# Side-chain swaps in a minibinder against the transcriptional activator of the cad operon

The target is the transcriptional activator of the cad operon from *Vibrio ishigakensis*.

Target sequence: MKNQKVQFRIDEWLFVPYEDKFILHGETIVIDNRLSKLFHFLCENPDIVFSRDELINEVWNGSILSDQVITQAIFELRKILKQHGNHPYGYIVTVPKRGYKLDATVERIIEPAKGLLRVSSKKKSSSNC

Starting minibinder sequence: NKEKRLEYLYDELFYLKNSFDYFKYQYKKNKGKTMSKAEFEKTKKEFIEDIDELEKLISELLQ

Here is the predicted structure of the unmutated complex.
Amino acid sequence: MKNQKVQFRIDEWLFVPYEDKFILHGETIVIDNRLSKLFHFLCENPDIVFSRDELINEVWNGSILSDQVITQAIFELRKILKQHGNHPYGYIVTVPKRGYKLDATVERIIEPAKGLLRVSSKKKSSSNC
Amino acid sequence: NKEKRLEYLYDELFYLKNSFDYFKYQYKKNKGKTMSKAEFEKTKKEFIEDIDELEKLISELLQ
Repeated sequence: MKNQKVQFRIDEWLFVPYEDKFILHGETIVIDNRLSKLFHFLCENPDIVFSRDELINEVWNGSILSDQVITQAIFELRKILKQHGNHPYGYIVTVPKRGYKLDATVERIIEPAKGLLRVSSKKKSSSNC
Repeated sequence: NKEKRLEYLYDELFYLKNSFDYFKYQYKKNKGKTMSKAEFEKTKKEFIEDIDELEKLISELLQ
């Protein structure tokens, strides 16, 4: 599929799934593509509960081997979010008997498809960055 | 391996308890407007059951 470059803002985090990274306060955190795909799916579907099986099928097309792999992915993603965030209950919320959801206000940011490069930040709407 | 599995189970328990606290907080904050008392009690029971199951798994693995 041709890329439409999407980014997500969650609180002070900027998540860039196309580049497998988070950005917070100028700091870049590169993550495993497996984790990036999971978080991307959750960001596209905030506040929606997904079972472990639904996540395996939707995120990795059912090609994932075991329940332990989804457990590990959730664990690592929560660890990253905890390291830099101050959400009192965690961003990825467990819903008993059913699965997981992303509990956050998610702003979806779409970049132009033709690789529109940002020209120097000194043009028009830019600040002194 | 057993040590990694224990680590994952403890982490799941931690976040399940956090999610339970958040669920109770939201119900109290919304004064029951978003969920009936019956629905709240049902979900509360589900949290307690899942926590109990997870604690049992951890206990069994520690033997």

Every structure and every effect on binding described here comes from computation rather than measurement.

## D21S

The swap D21S, in the binder's first helix, is predicted to be neutral. D21 rests against Y89 in a target loop, whereas serine makes no consistent contact. The aspartate's contact therefore seems to contribute little, and the starting sequence remains the working design.

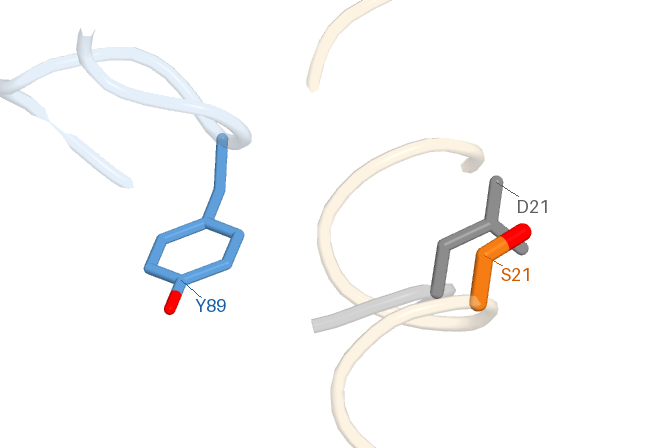
D21S beside target Y89, with the old side chain in gray, the new one in orange and the target in blue. Throughout, dashed lines are the polar contacts of just the one model drawn; the text follows the consensus of the predictions, so the two can differ.

## F47W

In the second helix, F47W brings a predicted loss and is set aside. Both aromatic rings lie against the target's loop residue P96. Elsewhere, binder E12 gains a contact with target T94, and binder D21 loses its contact with target Y89. These shifts suggest that the larger ring alters how the binder sits.

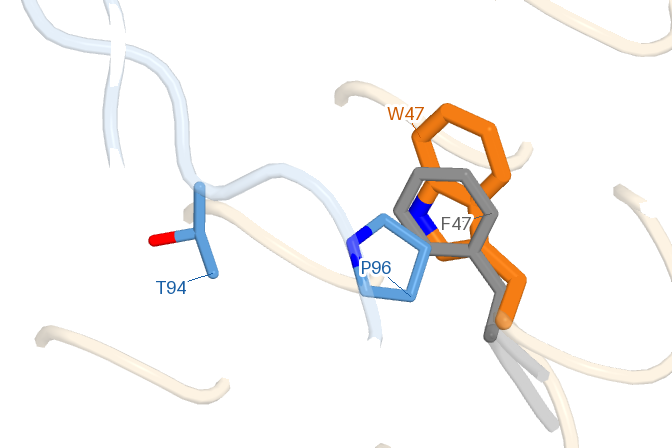
F47W with target T94 and P96.

## F47I/D50N

The paired swap F47I/D50N is predicted to be strongly deleterious. In the working design, both binder residues touch target P96, and D50 also holds target K97 through a salt bridge and a hydrogen bond to its backbone. After the swaps, the binder cannot be placed reliably. Loss of the ring, the charge or both could be responsible, and neither swap is kept.

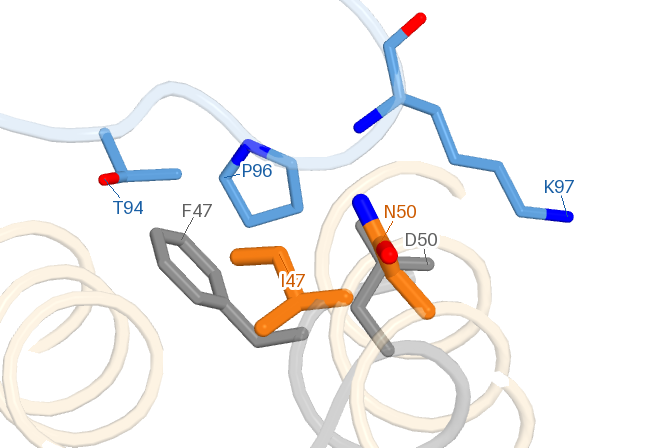
F47I/D50N with target T94, P96 and K97.

## E46D

Shortening a second-helix acid with E46D is predicted to be neutral. Aspartate lies against target P96 and K97 as glutamate does, and it preserves the negative charge beside the lysine. The extra methylene appears dispensable, but the working design keeps E46.

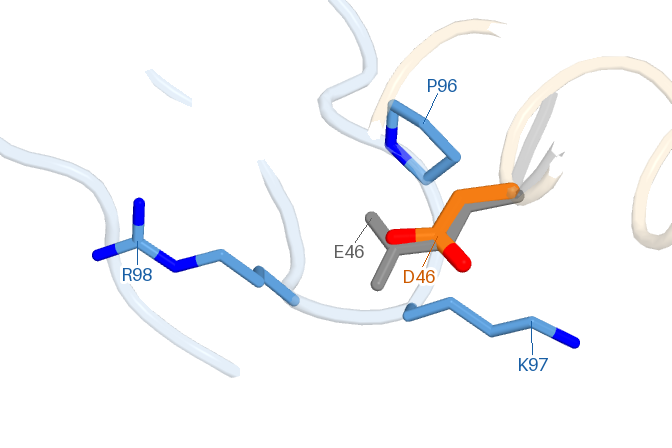
E46D with target P96, K97 and R98.

## E7M/Y8F

E7M/Y8F, early in the first helix, leaves predicted binding essentially unchanged and is not adopted. Methionine meets target F75 as glutamate does. Phenylalanine, like tyrosine, covers T71, Q72 and F75 on the target helix. This patch seems to need neither the charge nor the hydroxyl, although paired swaps can mask each other.

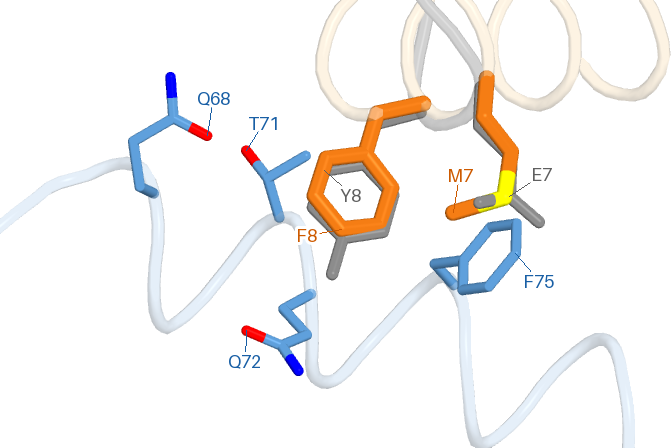
E7M/Y8F with target Q68, T71, Q72 and F75.

## E46W

E46W is predicted to be deleterious, so glutamate stays. Tryptophan touches the same target residues, P96 and K97, and the contacts alone do not explain the result. A bulky, uncharged ring is plausibly a poorer neighbor than an acid for the target's basic K97 and R98.

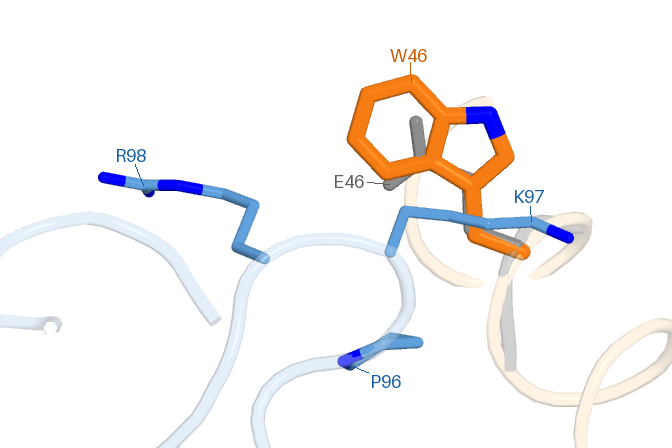
E46W with target P96, K97 and R98.

## E46G

A large predicted loss follows E46G, and the swap is discarded. Glycine removes the side chain that meets target P96 and K97, and no dependable model of the complex emerges. Like tryptophan, it gives up the negative charge. It also favors helices poorly, so it may loosen the binder's second helix.

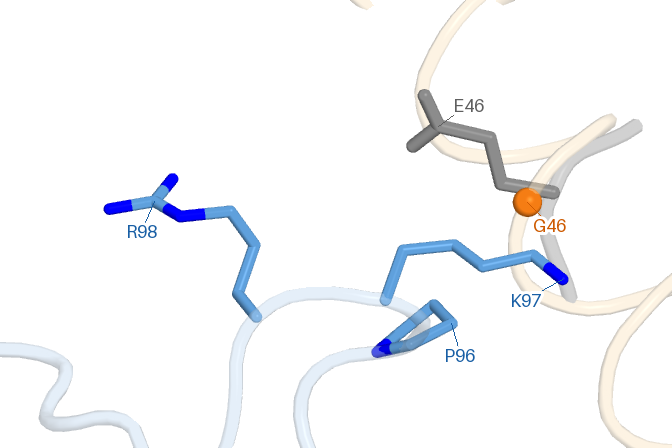
E46G with target P96, K97 and R98.

## D11S

In the first helix, D11S brings a predicted gain. Aspartate and serine both touch target F75, so no new partner accounts for the difference. A small, uncharged side chain may be easier to place against an aromatic ring than a carboxylate, which is costly to strip of water. The working design now carries D11S.

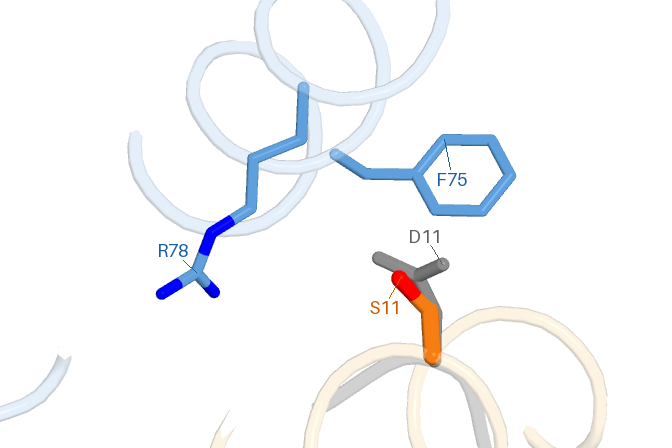
D11S with target F75 and R78.

## S11I

At the same position, S11I is predicted to be deleterious. Isoleucine still touches target F75, but binder E7 and Y8 lose that ring, and binder E12 loses a salt bridge to target R78. New contacts link binder Y8, Y15 and Y22 to target Q68, F75 and H87, respectively, without making up the difference. The branched side chain probably crowds F75 and displaces its neighbors. S11 stays.

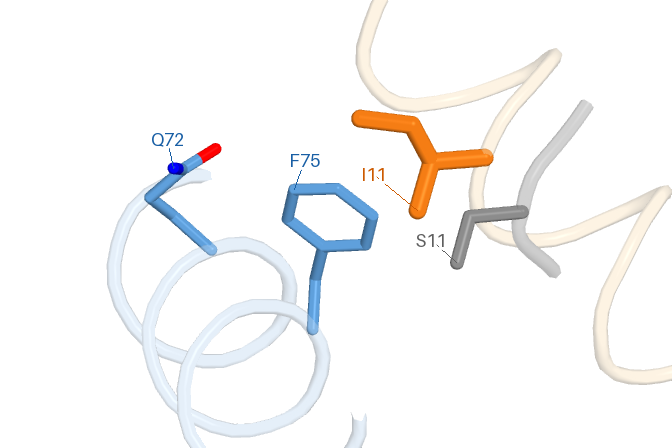
S11I with target Q72 and F75.

## E12I

E12I, also in the first helix, produces a large predicted loss. E12 pairs with target R52 in the starting design, while in the working design it forms a salt bridge with target R78 and a hydrogen bond with target Y100. Isoleucine can make none of these bonds, and the binder's placement becomes uncertain. The glutamate appears to be a polar anchor and is retained.

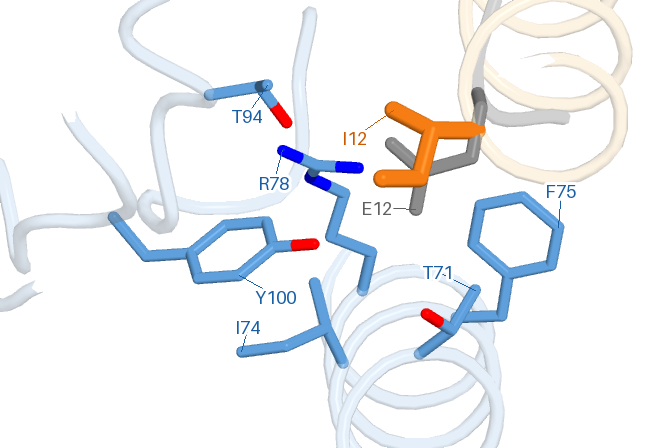
E12I with target T71, I74, F75, R78, T94 and Y100.

## S19A/Y22R

Farther along the first helix, S19A/Y22R is predicted to be beneficial. S19 touches target T94 and hydrogen-bonds to its backbone, whereas alanine only grazes V93 and T94 on that strand. Binder Y22 contacts target Y89, V93 and D103, with a hydrogen bond to the last. Arginine keeps the Y89 contact and forms a salt bridge with D103. Elsewhere, binder E49 settles against target K97, and binder D21 leaves target Y89.

The new charge pair may help, as may alanine's preference for helices, but their contributions cannot be separated. Both swaps join D11S in the working design.

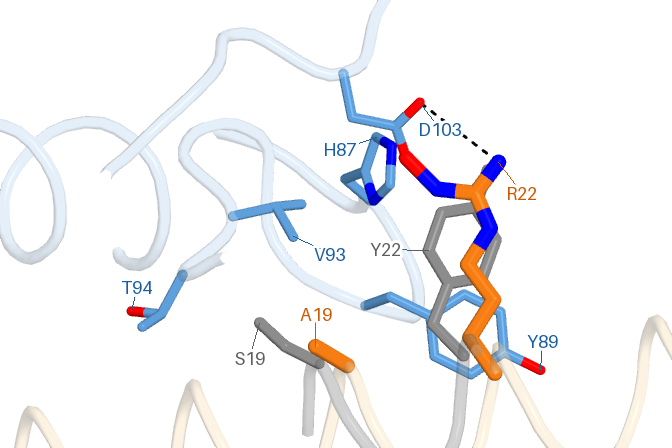
S19A/Y22R with target H87, Y89, V93, T94 and D103.

## E46D in the D11S/S19A/Y22R background

In this background, E46D is again predicted to be neutral. E46 now has a salt bridge to target R98 in addition to its contacts with target P96 and K97. Aspartate keeps those contacts but lacks the bridge, suggesting that a nearby negative charge matters more than this particular pairing. The working design is unchanged.

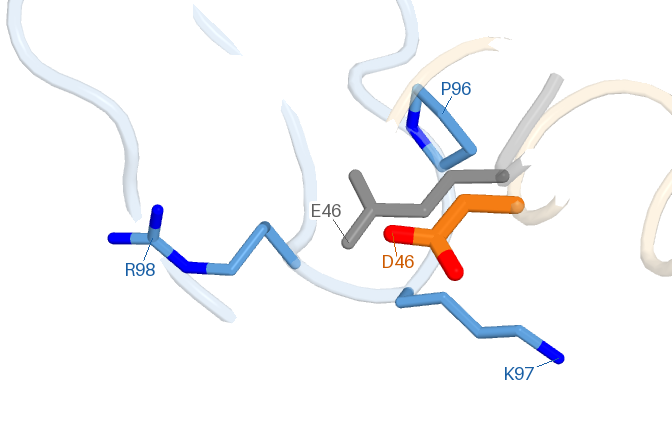
E46D with target P96, K97 and R98.

## E7M

On its own, E7M makes no appreciable difference to predicted binding and is not carried forward. Either side chain leans on target F75. Methionine might seem the better partner for a phenyl ring, but glutamate's methylene groups may supply all the contact this position needs.

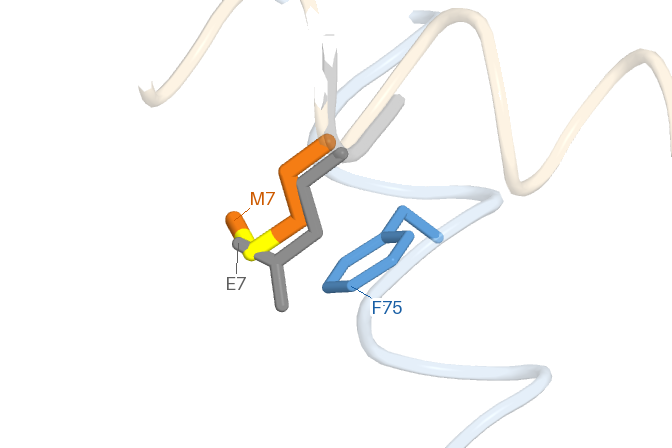
E7M with target F75.

## N18L

The first-helix swap N18L yields a predicted gain. Asparagine only brushes target Y89, while leucine sits firmly against it. A nonpolar side chain probably covers the aromatic ring better than an amide does, and leucine is also better suited to a helix. N18L enters the working design.

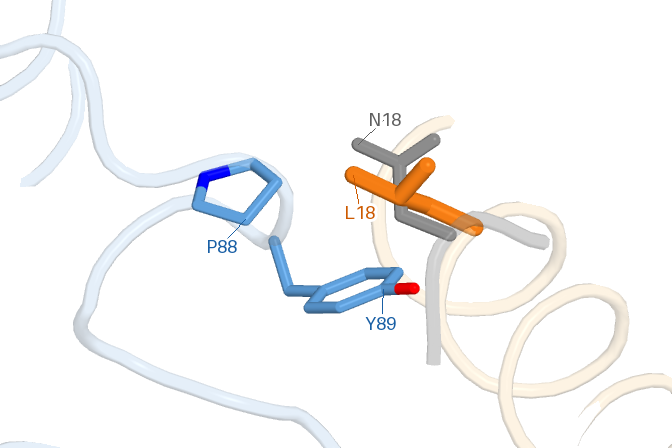
N18L with target P88 and Y89.

## E7K/E46D

With one swap in each helix, E7K/E46D is predicted to be neutral. Lysine preserves the contact with target F75 despite the reversed charge. Aspartate again stays against target P96 and K97 while giving up the salt bridge to R98. The result agrees with the tolerance seen for E7M and E46D separately, and neither swap is adopted.

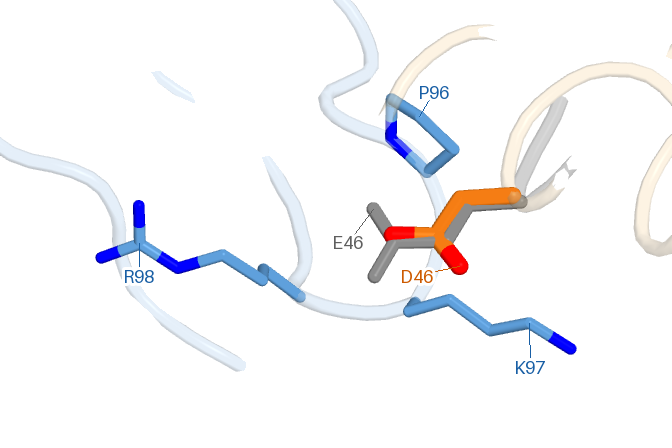
E46D with target P96, K97 and R98.

## Y8L

Y8L gives neither a predicted gain nor a predicted loss. Leucine retains the tyrosine's contacts with target T71, Q72 and F75 and adds Q68 on the same helix. This surface appears to accept aliphatic and aromatic side chains alike. The working design keeps Y8.

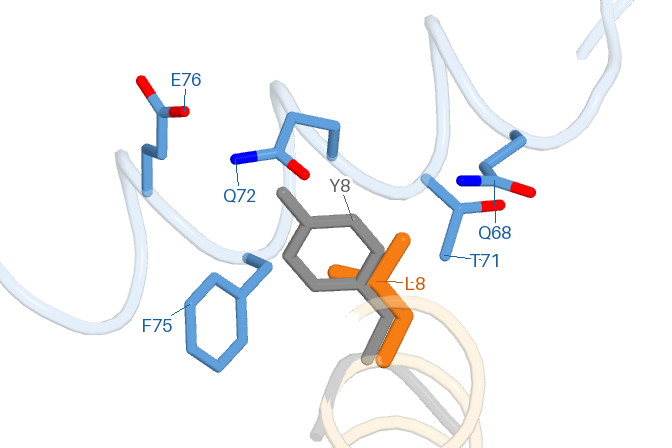
Y8L with target Q68, T71, Q72, F75 and E76.

## Y15M

In the middle of the first helix, Y15M is predicted to be strongly deleterious. Both side chains lie against R78 on the target helix, so the contacts do not account for the size of the effect. A flat aromatic ring can offer arginine a cation–π interaction that flexible methionine cannot, which may be the difference. Y15 stays.

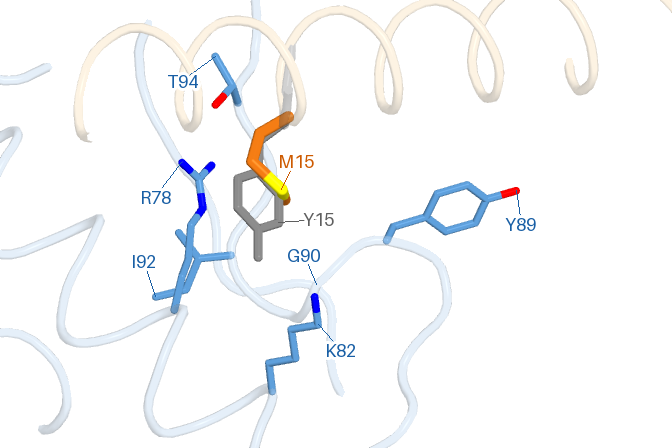
Y15M with target R78, K82, Y89, G90, I92 and T94.

## D11S/N18L/S19A/Y22R

The best design overall carries D11S/N18L/S19A/Y22R, all in the first helix, and shows a large predicted gain over the start. Its interface is modelled with confidence, although binder K42 sits close to the like charge of target R98.

Final sequence: NKEKRLEYLYSELFYLKLAFDRFKYQYKKNKGKTMSKAEFEKTKKEFIEDIDELEKLISELLQ

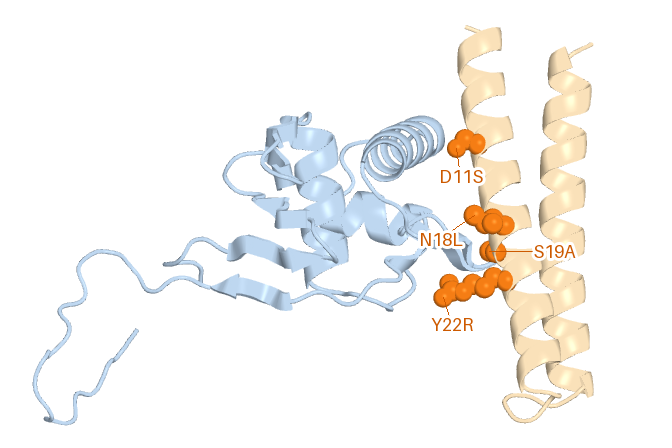
The whole final complex, with the target in pale blue, the binder in pale orange and the side chains that differ from the start as orange spheres.

## What the predictions favor against this target

Along the binder's first helix, the predictions favor an acid at position 12, where glutamate engages target R52, R78 and Y100 in the final model, and a tyrosine at 15 against target R78. Position 11, beside target F75, does best with a small, uncharged side chain. Target Y89 is well served by a nonpolar leucine at 18. Arginine at 22, paired with target D103, is favored together with alanine at 19.

On the second helix, they favor phenylalanine at 47 against target P96, with acids around it facing target K97 and R98. Either glutamate or aspartate serves at 46. Binder E49 and D50 both pair with target K97, though neither is tested alone. Binder positions 7 and 8 are more permissive: 7 accepts long side chains of differing charge, and 8 accepts an aromatic ring or leucine.

The predictions argue against isoleucine at 11, tryptophan at 46 or 47, and above all against isoleucine at 12, methionine at 15, glycine at 46, and removing the ring at 47 together with the charge at 50.